User: A glutamate on a helix, part of a run of acidic residues, marks this site on a UPF0033 domain-containing protein from Vulcanisaeta. The binder is an antibody Fv.

Target sequence: MRVGELTVDLRGIGCPYGSTLAIQNFRDAPVGSVITFILDDEECYLTLKRLFPLLGQRVIKTEEQNKVYKLSVLKVRFF

Starting antibody: VH: QVQLVQSGAEVKKPGASVKVSCKASGYIFAERLMHWVRQAPGQGLEWMGYIYALVDYTKYNEKFRGKATMTSDTSASTAYMELSSLRSDDTAVYYCARGRSGKYYFAYWGQGTTVTVSS VL: DIVMTQSPSTLSASVGDRVTITCKASQDISNDLAWYQQKPGKAPKLLISDASTLESGVPSRFSGSGSGTEFTLTISSLQPDDFATYFCQQYKTKPYTFGQGTKLEIK

How do they meet?

Advisor: The structures and binding changes described here all come from computation, not measurement. Numbering is sequential along each chain. Antibody residues are marked heavy or light, and unmarked ones belong to the target.

That glutamate, Glu42, forms a salt bridge with light Lys94 and a hydrogen bond with heavy Tyr50. Its neighbor Glu43 pairs with heavy Arg32, while CDR-H2 covers Leu46, Thr47 and Arg50. Heavy Tyr104 lies against Glu42 and Lys67, and light Asp32 pairs with Lys67.

User: What happens with heavy R32K + light K94Y, in CDR-H1 and CDR-L3?

Advisor: Predicted binding is greatly reduced. Both original residues form salt bridges, to Glu43 and Glu42 respectively, so disturbed charge pairing is a plausible cause. The candidate cannot be placed reliably on the target, leaving its new contacts unknown.

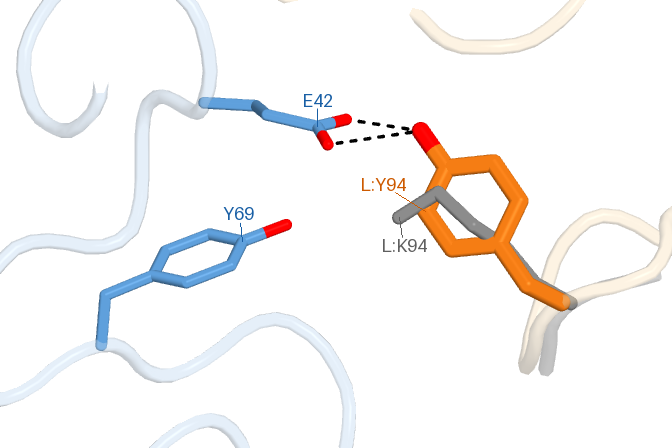
Light K94Y is shown near Glu42 and Tyr69, with the old side chain gray, the new one orange and target residues blue. Dashes in these pictures mark polar contacts in a single prediction; the text follows the consensus of the predictions, so the two can differ.

User: What about heavy Y52N, in CDR-H2?

Advisor: This swap is predicted to be severely damaging. Heavy Tyr52 rests against Glu43 and Leu46 and hydrogen-bonds to Thr47 and the Glu43 backbone. No dependable structure emerges for the candidate, but asparagine is probably too short to span that stretch of helix.

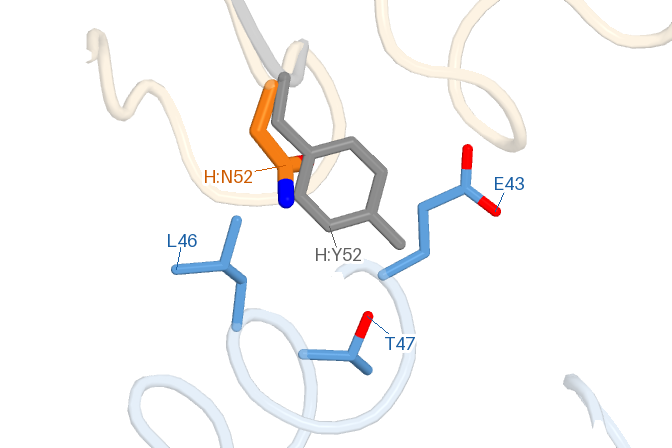
Heavy Y52N is overlaid on the parent's pose beside Glu43, Leu46 and Thr47.

User: And heavy R32K + light K92Y?

Advisor: The pair is predicted to be tolerated, with no clear gain, so the parent sequence stays. Heavy Lys32 only grazes Glu43, losing the salt bridge. In CDR-L3, light Tyr92 packs against and hydrogen-bonds to Asn66, which the lysine hardly reaches. A gain there may offset a loss at Glu43.

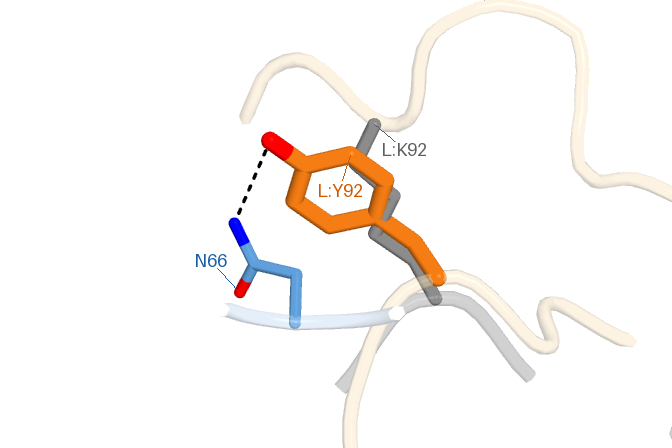
Light K92Y is shown with Asn66.

User: What does light K94I do alone?

Advisor: The candidate is expected to be a far weaker binder. Its placement is uncertain, but isoleucine cannot replace the salt bridge to Glu42. This suggests that the acidic surface favors a positive charge here.

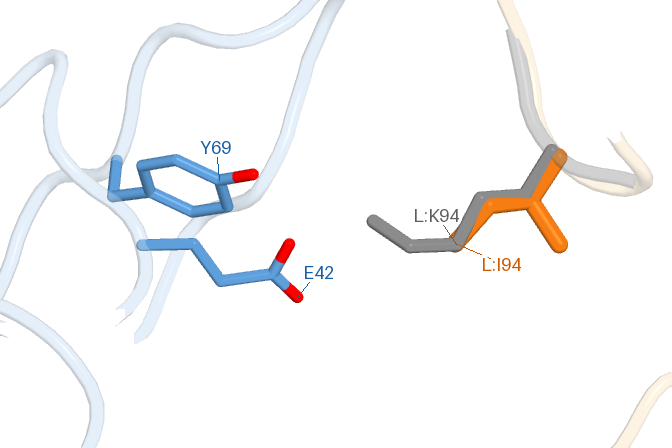
Light K94I is superimposed on the parent's pose near Glu42 and Tyr69.

User: How does heavy L33N + heavy Y50L fare?

Advisor: It is predicted to impair binding. In CDR-H1, heavy Asn33 keeps the leucine's packing and backbone hydrogen bond with Glu43 and adds a hydrogen bond to Glu42. In CDR-H2, however, heavy Leu50 gives up the tyrosine's hydrogen bond to Glu42 and its packing against Glu42 and Leu46. That loss probably outweighs the gain, though neither swap is tested alone.

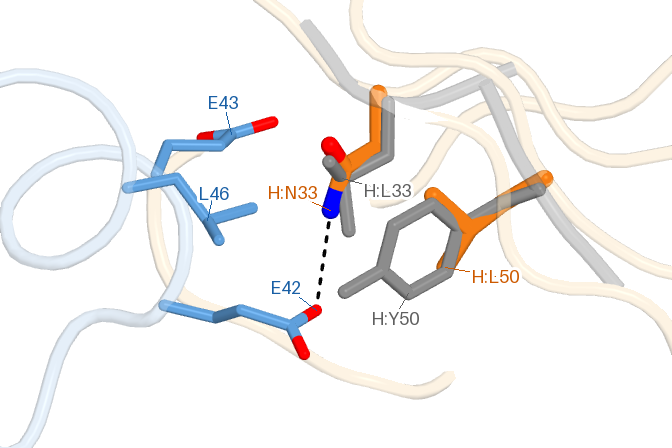
Heavy L33N + heavy Y50L appear with Glu42, Glu43 and Leu46.

User: What about heavy Y57E + light K92L?

Advisor: Predicted binding is essentially unchanged, and the pair is not adopted. In CDR-H2, heavy Glu57 still leans on Leu46 as the tyrosine does, presumably through its methylene groups. Light Leu92 settles against Asn66 more closely than the lysine, without a net benefit in this combination.

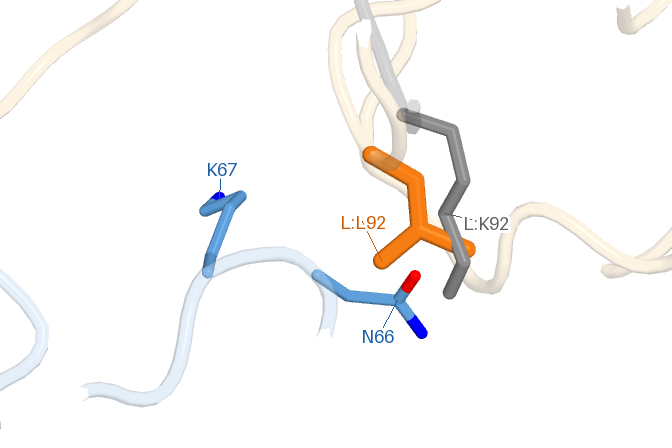
Light K92L is drawn beside Asn66 and Lys67.

User: And heavy R32K + heavy V55I?

Advisor: These swaps are expected to reduce affinity sharply. In the parent sequence, heavy Arg32 pairs with Glu43, and heavy Val55 in CDR-H2 fits against Leu46 and Arg50. The candidate has no trustworthy bound structure. Lysine may again miss Glu43, now without compensation, or isoleucine may crowd the helix.

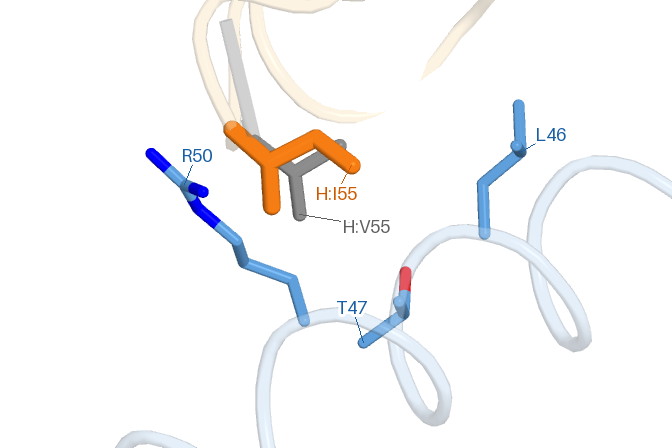
Heavy V55I is shown with Leu46, Thr47 and Arg50.

User: What comes of heavy E31M + heavy L33I, both in CDR-H1?

Advisor: The pair is predicted to improve binding, and this candidate becomes the parent sequence. Heavy Glu31 only brushes Glu43, whereas methionine packs against Pro16 in a target loop. Heavy Ile33 preserves the contacts with Glu43 and also rests against Glu42. Added packing and the removal of a negative charge near an acidic patch could both help, but the two swaps cannot be separated.

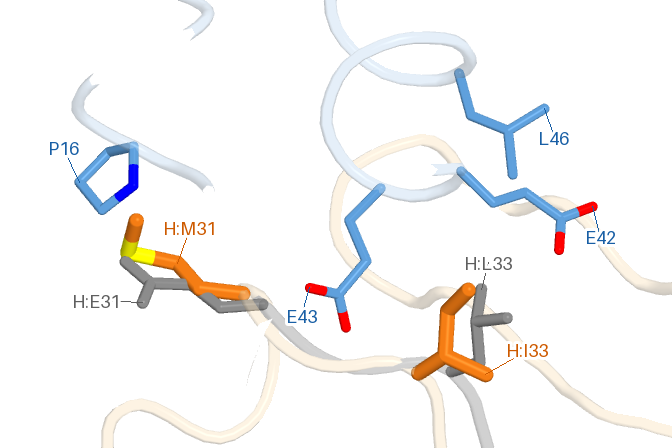
Heavy E31M + heavy L33I appear with Pro16, Glu42, Glu43 and Leu46.

User: What does heavy Y52N do in this background?

Advisor: Predicted binding is again greatly reduced, and the bound arrangement is again unresolved. The CDR-H1 changes apparently cannot make up for removing the tyrosine that touches Glu43, Leu46 and Thr47.

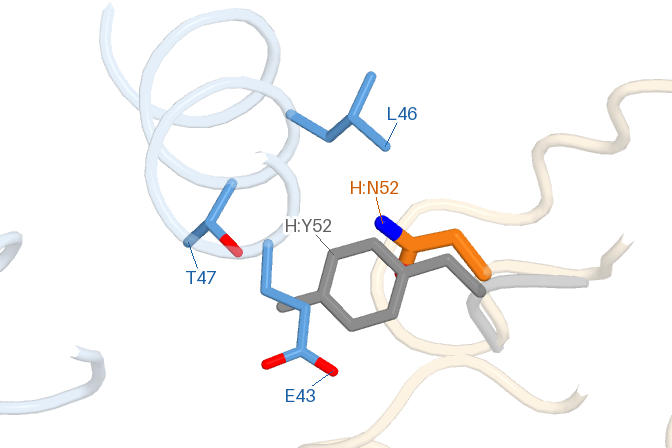
Heavy Y52N is laid onto the current parent's pose beside Glu43, Leu46 and Thr47.

User: How about heavy S101K + light K92L, in CDR-H3 and CDR-L3?

Advisor: This combination is predicted to be advantageous, and both swaps are carried forward. Heavy Ser101 only skims Gly14, Cys15 and Asp41, while the longer lysine hydrogen-bonds to the Cys15 backbone. Light Leu92 again packs against Asn66.

Elsewhere, light Lys94 gains a salt bridge to Glu64 and a hydrogen bond to Tyr69, while heavy Met31 loses its Pro16 packing and heavy Tyr52 its bond to the Glu43 backbone. The new lysine may suit the acidic surroundings, but its contribution is not isolated.

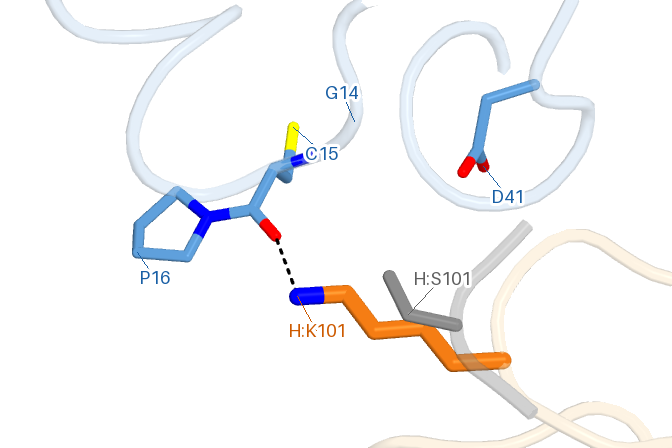
Heavy S101K is shown among Gly14, Cys15, Pro16 and Asp41.

User: What about heavy G99A, in CDR-H3?

Advisor: It is expected to enhance affinity and joins the parent sequence. Neither residue touches the target consistently, so contacts do not explain the result. Alanine restricts backbone freedom and might steady the loop.

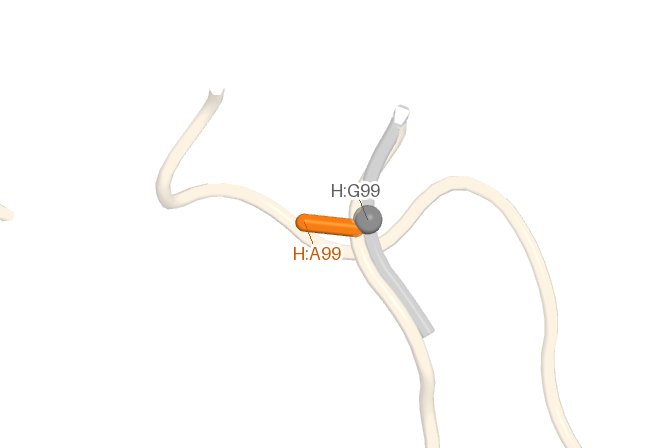
Heavy G99A is shown with no target residue close enough to draw.

User: And heavy Y57V + light L92D?

Advisor: This candidate is expected to be a weaker binder. Heavy Val57 maintains contact with Leu46, but light Asp92 loses the leucine's packing against Asn66. Glu64 also switches salt-bridge partners, from light Lys94 to heavy Lys59. Lost packing or extra negative charge may be responsible, though the valine could contribute.

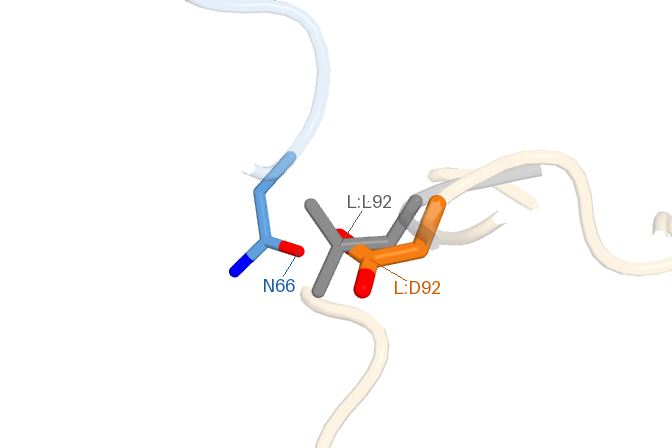
Light L92D is drawn with Asn66.

User: What happens with light Y91D + light K94Y, both in CDR-L3?

Advisor: Together they are predicted to be damaging. Light Asp91 gains a salt bridge and a backbone hydrogen bond with Lys67, which the tyrosine scarcely meets. Light Tyr94 packs against and hydrogen-bonds to Glu42, but the lysine's salt bridges to Glu42 and Glu64 and its bond to Tyr69 disappear. Heavy Tyr104 also loses its hold on Glu42, although heavy Tyr52 regains its bond to the Glu43 backbone. A neutral hydrogen bond seems a poor substitute for charge pairing here.

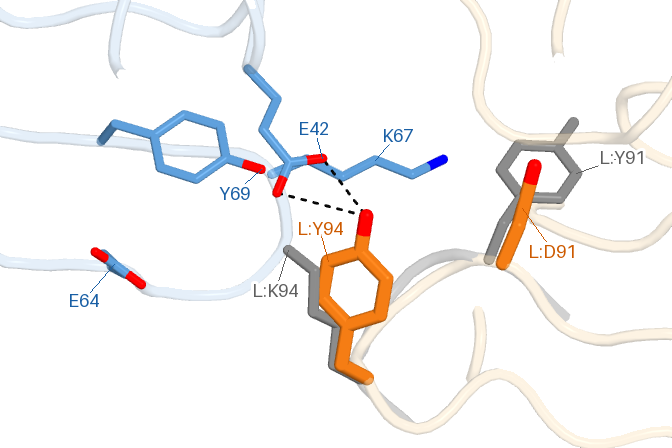
Light Y91D + light K94Y appear with Glu42, Glu64, Lys67 and Tyr69.

User: How does heavy V55Y fare?

Advisor: Predicted binding is reduced. Valine sits against Leu46 and Arg50, whereas tyrosine keeps Arg50 but trades Leu46 for Thr47. A compact side chain probably fits the hydrophobic leucine better.

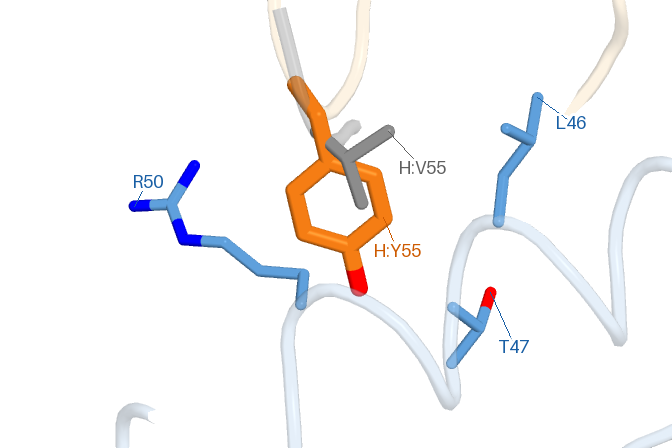
Heavy V55Y is shown beside Leu46, Thr47 and Arg50.

User: What about heavy R32Y?

Advisor: It is predicted to impair binding severely. The salt bridge to Glu43 gives way to a glancing contact, and added packing between light Asp32 and Lys67 does not compensate. As a lone swap, it is the clearest sign that arginine's charge and reach matter here.

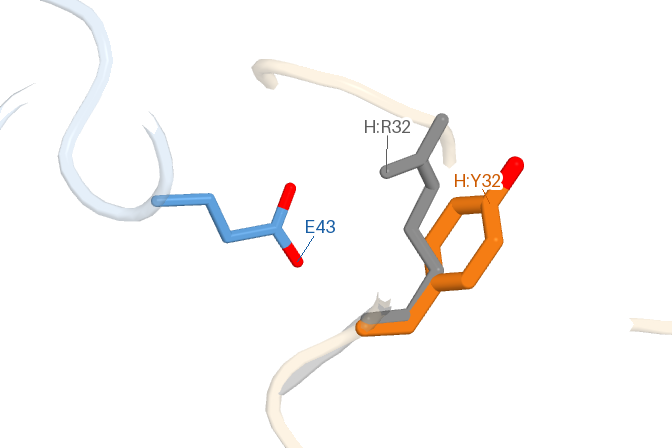
Heavy R32Y is drawn with Glu43.

User: And heavy Y57T?

Advisor: The swap is predicted to be tolerated, leaving binding about level, and is not kept. Threonine largely withdraws from Leu46, and light Lys94 loses its hydrogen bond to Tyr69. The tyrosine's packing appears dispensable, perhaps because other CDR-H2 residues also cover Leu46.

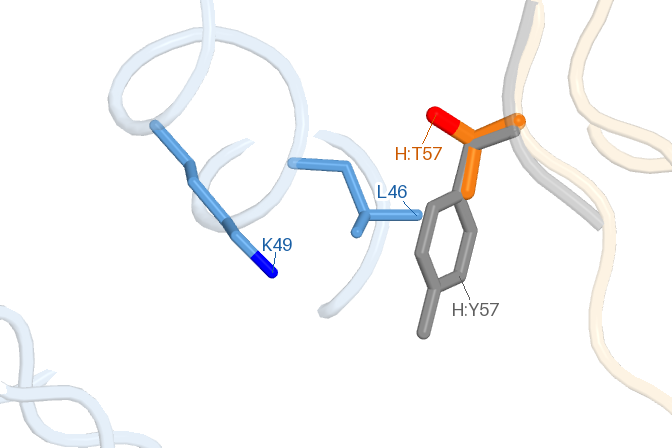
Heavy Y57T appears with Leu46 and Lys49.

User: Which candidate comes out best overall?

Advisor: It is the one carrying heavy E31M + heavy L33I + heavy G99A + heavy S101K + light K92L. It is expected to be a much stronger binder than the starting antibody, and its interface is modelled with confidence.

Final sequence: VH: QVQLVQSGAEVKKPGASVKVSCKASGYIFAMRIMHWVRQAPGQGLEWMGYIYALVDYTKYNEKFRGKATMTSDTSASTAYMELSSLRSDDTAVYYCARARKGKYYFAYWGQGTTVTVSS VL: DIVMTQSPSTLSASVGDRVTITCKASQDISNDLAWYQQKPGKAPKLLISDASTLESGVPSRFSGSGSGTEFTLTISSLQPDDFATYFCQQYLTKPYTFGQGTKLEIK

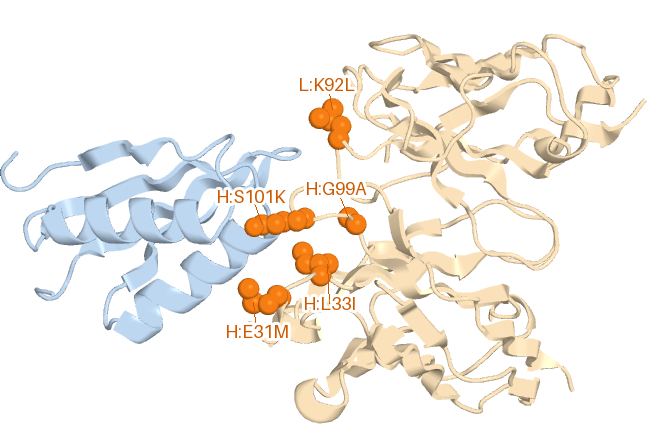
The whole final complex shows the target in pale blue and the antibody in pale orange, with side chains that differ from the start as orange spheres.

User: What does this target want from a binder?

Advisor: The predictions favor long, positive side chains facing its glutamates: heavy Arg32 at Glu43, and light Lys94 at Glu42 and Glu64. They also favor tyrosines that both pack and hydrogen-bond along the helix, most clearly heavy Tyr52 and probably heavy Tyr50, with compact heavy Val55 against Leu46. Heavy Tyr104 and light Asp32 hold Lys67, though neither is varied.

Around this core, the favored residues are hydrophobic ones at heavy 31, heavy 33 and light 92, and a lysine at heavy 101 reaching the Cys15 backbone, all supported only by paired swaps. Alanine at heavy 99 seems to help indirectly, and heavy 57 appears permissive.

The predictions argue against removing the charge at heavy 32 or light 94, shrinking heavy Tyr50 or heavy Tyr52, enlarging heavy Val55 and, more tentatively, placing an acid at light 92. Even lysine is a doubtful replacement for heavy Arg32, since it keeps the charge but appears to miss the salt bridge.